The target was acyl carrier protein from Mesangiospermae.

Target sequence: MSDYAWKSVLQKKKNENEEVTPNAHFQNDLGLDSLDTVEVVMALEEEFGFEIPDNEADKISTINHAVEFIASHPQAK

Starting minibinder sequence: SELRRAKESFKRIKKFYEFAKKIYEAYKEERRRNGGSEELEKIIRIIARILRALERLMERMEERIEELERQ

Predicted structure:
């Protein structure tokens, strides 16, 4: 998986005094509330042309989680 | 108060967008420095589309805020 390159990239950003972590949490670290998160998930569904089931949407709490889910989805367009 | 909440939500979404954009740029820099792979290219394409989705969302939120300001 791409976890390897991912960690290297974010480590460089830490060295530049920017708060970029591989698993910055939408609510805890970025401040999104539950309605904001719903809006983001809906925007992703619209862009990628498929629905994200509620049980998967609940698991999407970081950019990394969103990328992994989309990358694994059959025929993501 | 609806206007206030809409402005607060927009600020949160914009902060999230800026964070995602930094991740996108970091992946592009990794590709530039160390060469790409099929997996890295797929990740970059996905993040680019996530950014586009967020841009469209922010545009709709701005329009909603303007509407509320006119009430």
């Amino acid at each position: 998986m791409s976890d390897y390159a991912w960690k290297s990239v974010l480590q460089k950003k830490k060295n530049e005094n920017e708060e970029v972590t591989p698993n910055a949490h939408f609510q805890n670290d970025l401040g999104l509330d539950s309605l904001d998160t719903v809006e983001v998930v809906m925007a992703l569904e619209e862009e990628f042309g498929f629905e994200i089931p509620d049980n998967e949407a609940d698991k999407i709490s970081t950019i990394n989680h969103a990328v992994e889910f989309i990358a694994s989805h059959p025929q993501a367009k | 108060s609806e206007l206030r909440r809409a402005k607060e939500s927009f600020k949160r979404i914009k902060k999230f967008y800026e964070f995602a954009k930094k991740i996108y740029e970091a992946y592009k820099e990794e590709r530039r420095r160390n060469g790409g792979s099929e997996e890295l290219e797929k990740i970059i394409r996905i993040i680019a589309r996530i950014l586009r989705a967020l841009e469209r969302l922010m545009e709709r939120m701005e329009e909603r805020i303007e509407e509320l300001e006119r009430q």

All structures and binding effects described here were predicted computationally rather than measured.

## Variant 1: position 27

Tryptophan in place of binder Tyr27 had a neutral predicted effect and was not kept. Tyrosine, on helix 1, rested against target Trp6. The larger ring also reached target Ala5 and Val9, but covering more of this nonpolar patch brought no evident benefit.

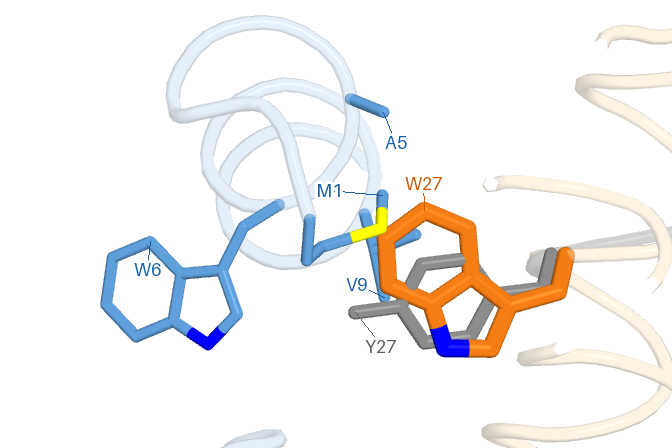
Tryptophan (orange) in place of binder Tyr27 (gray), with target Ala5, Trp6 and Val9 (blue). Dashes in these pictures mark polar contacts in a single prediction; a bond that most other predictions lack is treated as absent in the text.

## Variant 2: position 56

Glutamine in place of binder Arg56 left predicted binding about the same, and the parent sequence stood. This helix 2 position gave up its salt bridge to target Glu47, suggesting that the bridge was individually dispensable.

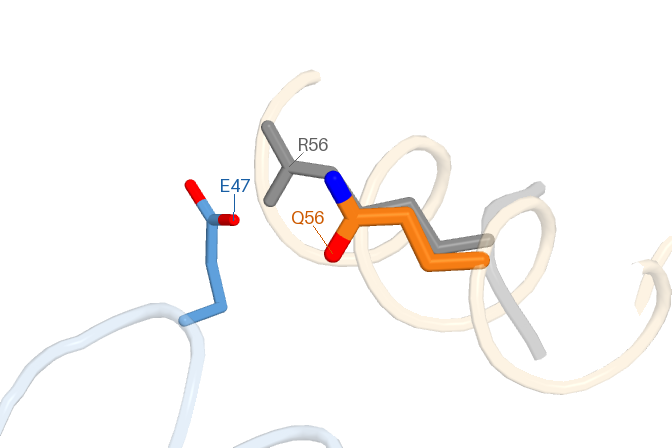
Glutamine in place of binder Arg56, with target Glu47.

## Variant 3: positions 22 and 26

Glutamate in place of binder Lys22, with aspartate in place of Ala26, was predicted to make little difference, so neither was kept. Glu22 formed a salt bridge with target Lys13, which lysine had only grazed, while Asp26 lost most of alanine's contact with target Val9. The changes may have offset each other.

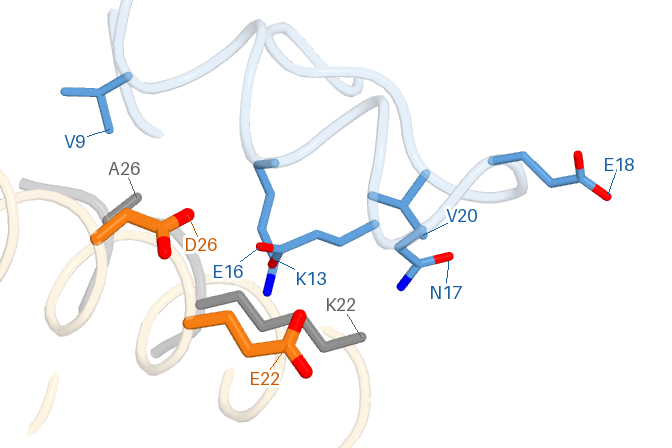
Glutamate and aspartate in place of binder Lys22 and Ala26, with target Val9 and Lys13.

## Variant 4: positions 49 and 56

Tyrosine in place of binder Arg49 and alanine in place of Arg56 were together predicted to impair binding and were discarded. Tyrosine still lay against target Glu47 and Phe48, but the arginines' salt bridges to Glu47 disappeared, as did a hydrogen bond to its backbone. Since Arg56 alone had been replaceable, losing Arg49, or both charges together, was the likely cause.

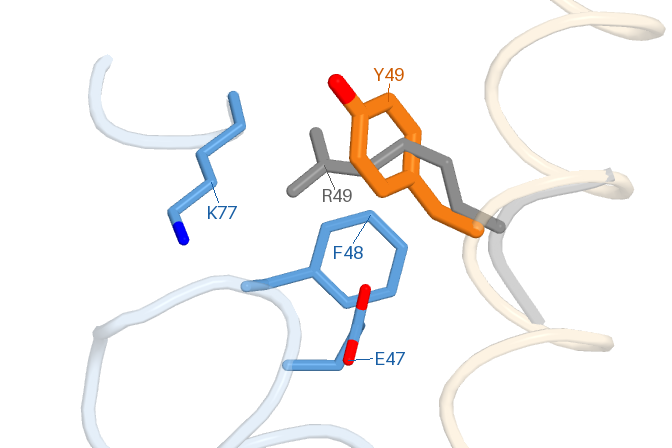
Tyrosine in place of binder Arg49, with target Glu47 and Phe48.

## Variant 5: positions 23 and 27

With methionine in place of binder Ile23 and aspartate in place of Tyr27, the predicted effect was neutral, and the parent sequence remained. Methionine preserved the contact with target Ile63. Aspartate lost the one with target Trp6, implying that an aromatic ring there was not essential.

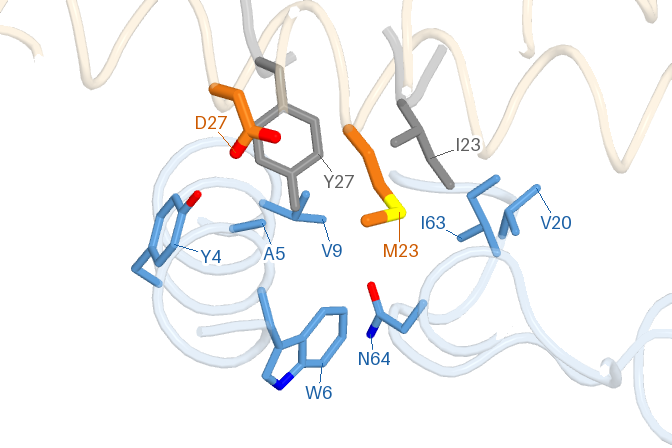
Methionine and aspartate in place of binder Ile23 and Tyr27, with target Trp6 and Ile63.

## Variant 6: position 23

Tryptophan in place of binder Ile23 scarcely altered predicted binding and was dropped. The ring traded target Ile63 for Val9, Leu10, Lys13, Val20 and Pro22, a broader footprint that offered no apparent advantage.

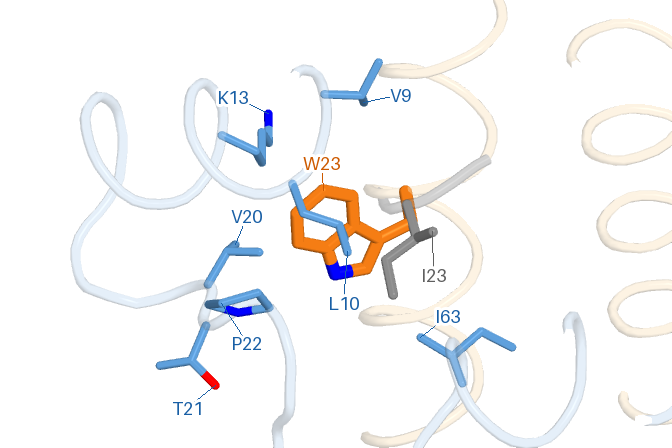
Tryptophan in place of binder Ile23, with target Val9, Lys13, Pro22 and Ile63.

## Variant 7: positions 13 and 27

Asparagine in place of binder Ile13, plus phenylalanine in place of Tyr27, had no clear predicted effect, and neither was retained. Asparagine only brushed target Asp36, against which isoleucine had rested. Phenylalanine kept target Trp6 and added Val9.

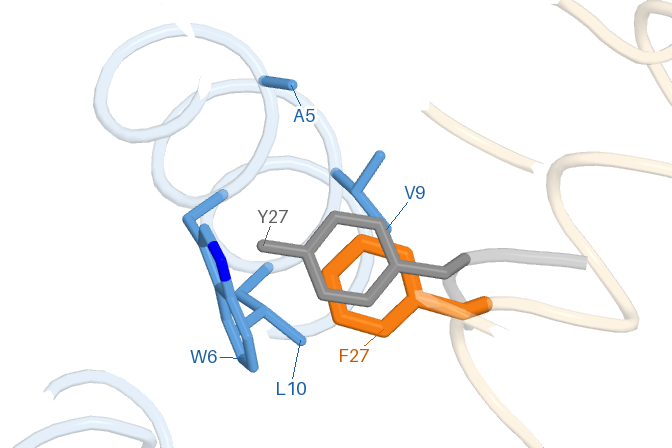
Phenylalanine in place of binder Tyr27, with target Trp6 and Val9.

## Variant 8: position 30

The predicted effect of alanine in place of binder Glu30 was neutral, leaving the parent sequence unchanged. The salt bridge to target Lys12 vanished, while alanine stayed against target Val9 and reached Trp6. New nonpolar contact may have compensated, or the bridge may have contributed little.

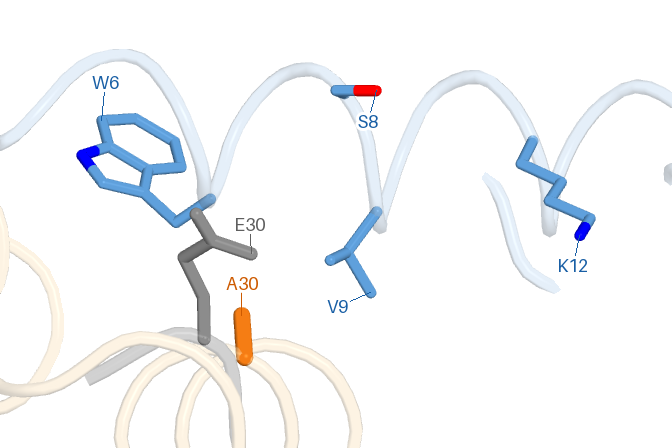
Alanine in place of binder Glu30, with target Trp6, Val9 and Lys12.

## Variant 9: position 22

Glutamate in place of binder Lys22, now alone, left predicted binding similar and was set aside. Lysine had skimmed target Lys13 and Glu18, whereas glutamate lay against target Val20. The salt bridge of variant 3 did not recur.

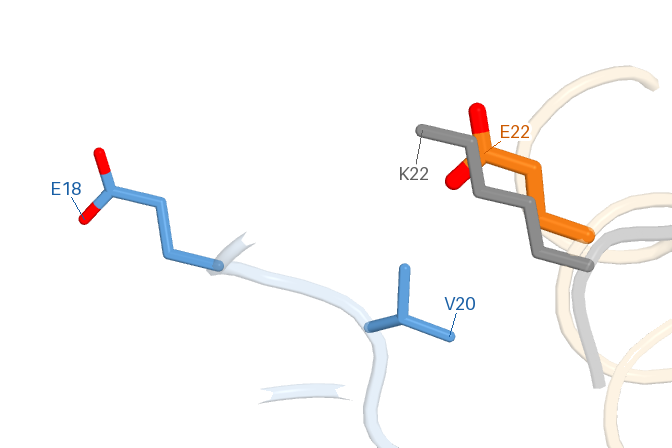
Glutamate in place of binder Lys22, with target Glu18 and Val20.

## Variant 10: positions 49 and 53

Leucine in place of binder Arg49, with methionine in place of Ala53, had a strongly negative predicted effect, and both were rejected. Leucine kept target Phe48 but lost the salt bridge and backbone hydrogen bond to Glu47. Methionine reached target Leu44, while binder Ile50 and Leu54 lost target Leu44 and Val40, respectively. Added bulk may have disturbed the seating of helix 2, although neither swap was tested alone.

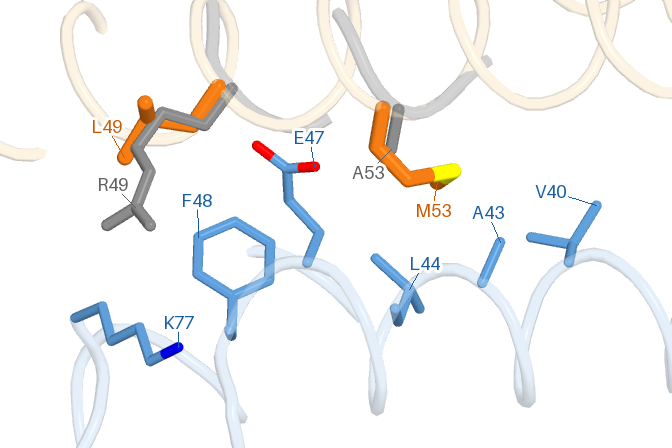
Leucine and methionine in place of binder Arg49 and Ala53, with target Leu44, Glu47 and Phe48.

## Variant 11: position 16

Valine in place of binder Phe16 was predicted to improve binding and entered the parent sequence. Valine retained target Phe26, Leu30 and Leu32 but no longer reached Val40 or Ile63. The contacts alone did not explain the gain; possibly the smaller hydrophobic side chain fitted this patch with less crowding.

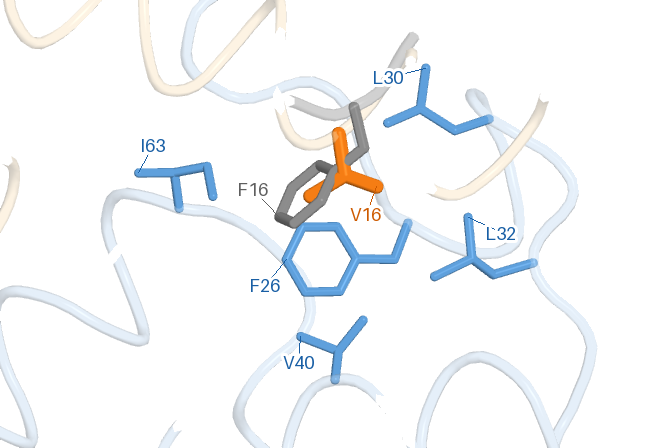
Valine in place of binder Phe16, with target Phe26, Leu30, Leu32, Val40 and Ile63.

## Variant 12: position 40

Isoleucine in place of binder Leu40 was neutral in the predictions and was not adopted. Neither side chain at this helix 2 position engaged the target consistently.

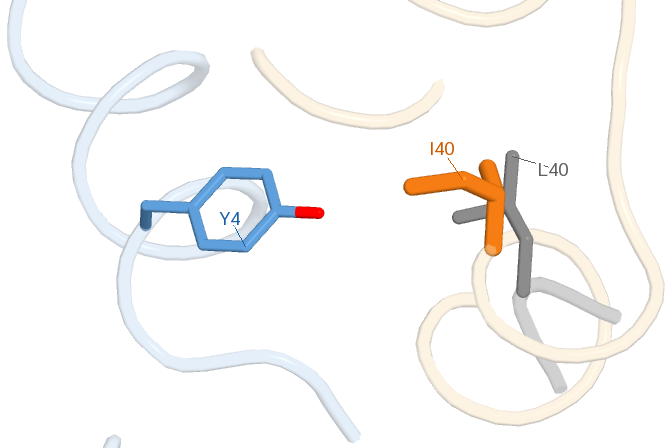
Isoleucine in place of binder Leu40, with target Tyr4.

## Variant 13: position 42

With glutamate in place of binder Lys42, predicted binding held steady, and lysine stayed. Lysine had touched target Ala71 and hydrogen-bonded to its backbone. Glutamate hardly reached it, suggesting that the bond mattered little.

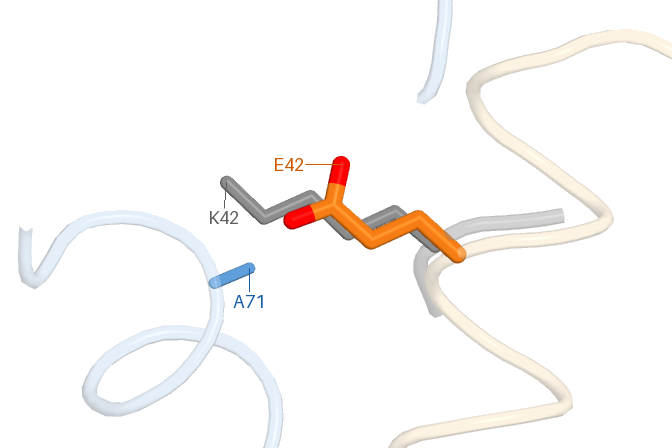
Glutamate in place of binder Lys42, with target Ala71.

## Variant 14: positions 16 and 42

Threonine in place of binder Val16 and isoleucine in place of Lys42 had a neutral predicted effect together and were not kept. Threonine held target Leu30 but lost Phe26 and Leu32, and isoleucine lost target Ala71. Threonine resembles valine in shape, so size may have mattered more than strict hydrophobicity at position 16.

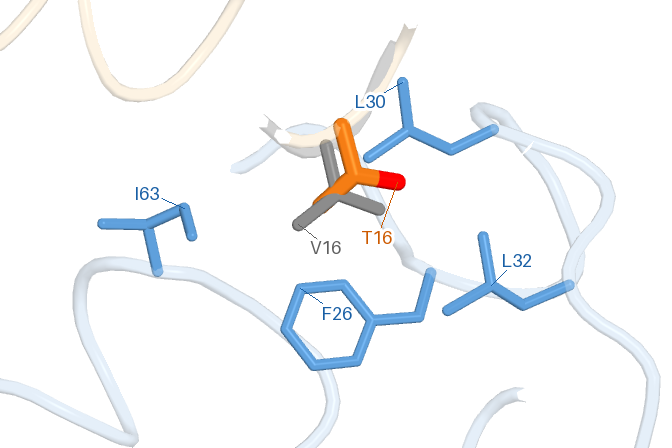
Threonine in place of binder Val16, with target Phe26, Leu30 and Leu32.

## Variant 15: positions 19 and 22

For alanine in place of binder Phe19 with methionine in place of Lys22, the predicted effect was positive, and both joined the parent sequence. Phenylalanine had leaned on target Thr21, Ala24 and Leu30, whereas alanine made only glancing contacts. Methionine settled against target Val20, Thr21 and Pro22, where lysine had lacked a stable partner.

The binder also shifted, bringing its Lys15 onto target Val20 and its Tyr27 off target Trp6. Removing the ring may have let helix 1 sit better against this target loop, but neither swap could be credited separately.

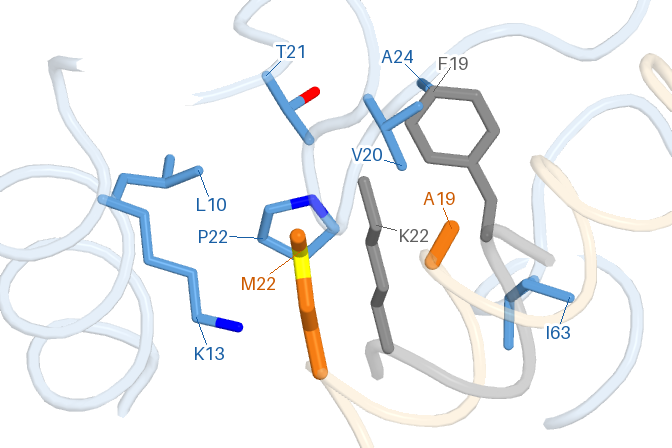
Alanine and methionine in place of binder Phe19 and Lys22, with target Val20, Thr21 and Pro22.

## Variant 16: position 19

Methionine in place of binder Ala19 was predicted to impair binding, so alanine stayed. The longer side chain turned glancing contact into packing against target Pro22, Ala24, Phe26, Leu30 and Ile63, yet binder Met22 lost target Thr21. Together with variant 15, this suggested that bulk here hindered the fit against the loop.

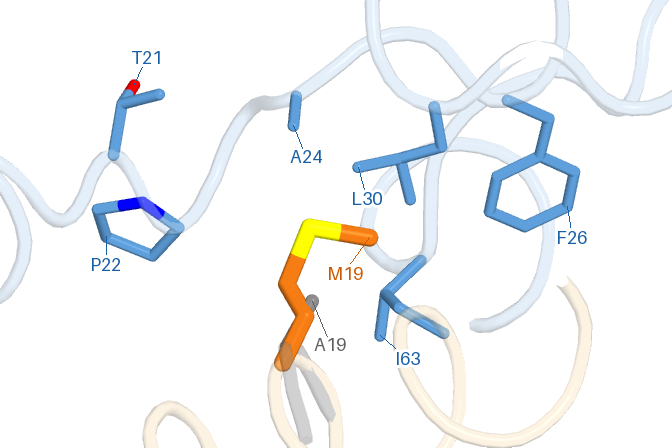
Methionine in place of binder Ala19, with target Thr21, Pro22, Phe26 and Ile63, and the old binder overlaid on the new pose.

## Variant 17: position 33

Phenylalanine in place of binder Arg33 produced no appreciable predicted change and was dropped. Neither the charged nor the aromatic side chain made lasting contact with the target.

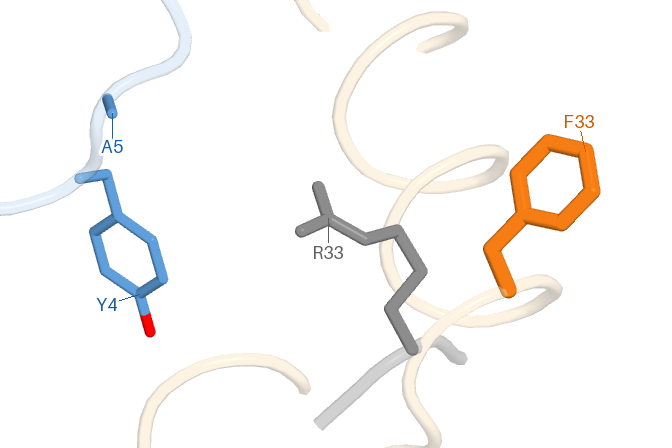
Phenylalanine in place of binder Arg33, with target Tyr4 and Ala5.

## Variant 18: positions 18 and 20

Alanine in place of binder Glu18, with glutamine in place of Ala20, was predicted to impair binding severely, and both were discarded. Glu18 had only grazed target Val20, and Ala18 had no stable partner. Glutamine remained against target Ile63, but binder Ile13, Lys15 and Met22 lost target Asp36, Val20 and Thr21, respectively. A larger, polar residue against Ile63 plausibly unsettled helix 1, though the swaps were not separated.

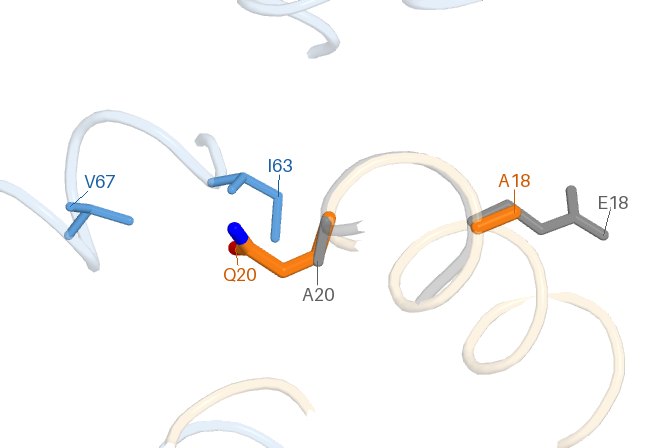
Alanine and glutamine in place of binder Glu18 and Ala20, with target Ile63 and Val67, and the old binder overlaid on the new pose.

## Variant 19: position 15

Glycine in place of binder Lys15 had a neutral predicted effect and was not retained. Contact with target Val20 and Leu30 largely faded, while binder Arg49 gained a hydrogen bond to the backbone of target Lys77. The lysine's packing appeared dispensable.

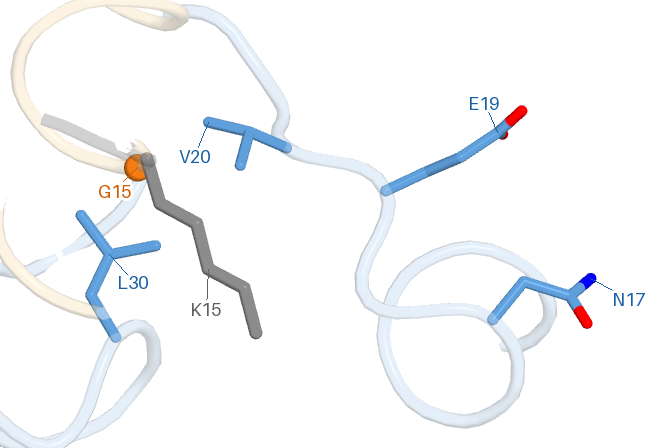
Glycine in place of binder Lys15, with target Val20 and Leu30.

## Final design and target preferences

Variant 15 was the best design, carrying valine in place of binder Phe16, alanine in place of Phe19 and methionine in place of Lys22. Together these swaps were predicted to improve binding greatly over the start, and the interface was modelled with confidence.

Final sequence: SELRRAKESFKRIKKVYEAAKMIYEAYKEERRRNGGSEELEKIIRIIARILRALERLMERMEERIEELERQ

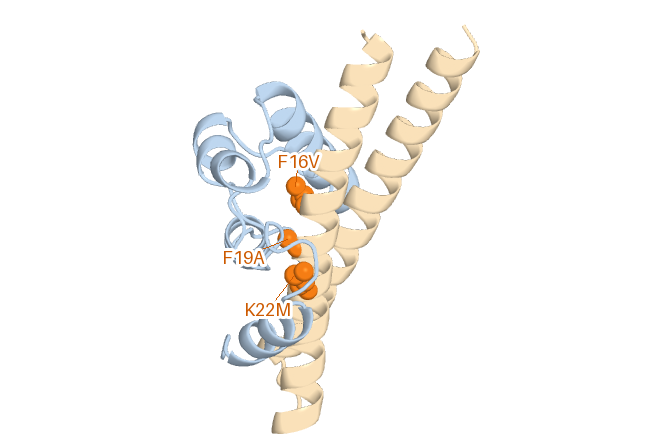
The final complex, with the target pale blue, the binder pale orange and side chains differing from the start as orange spheres.

On helix 1, the predictions favored compact side chains facing hydrophobic target surface: binder Val16 against target Phe26 and Leu32, and alanines at 19 and 20 near target Ile63. Alongside binder Ala19, they favored a flexible, nonpolar Met22 on the target's Val20–Pro22 loop. On helix 2, they favored keeping binder Arg49 on target Glu47 and a small Ala53 beside target Ala43, although that evidence came from paired swaps.

The modelled interface also rested on positions that were never varied. Binder Ile46, Ile47, Ile50, Leu54 and Leu57 covered nonpolar target residues including Val40, Leu44, Phe48, Val67 and Ile70. Binder Ser9 and Arg12 engaged target Asp36, Arg12 also paired with target Asp33, and binder Arg60 paired with target Glu46.

Overall, the predictions favored a closely fitting hydrophobic face flanked by arginines that met the target's acidic residues. They gave no reward for larger rings at binder positions 23 or 27, and they disfavored bulk at 19 and the combinations that enlarged Ala20 or Ala53 or removed Arg49.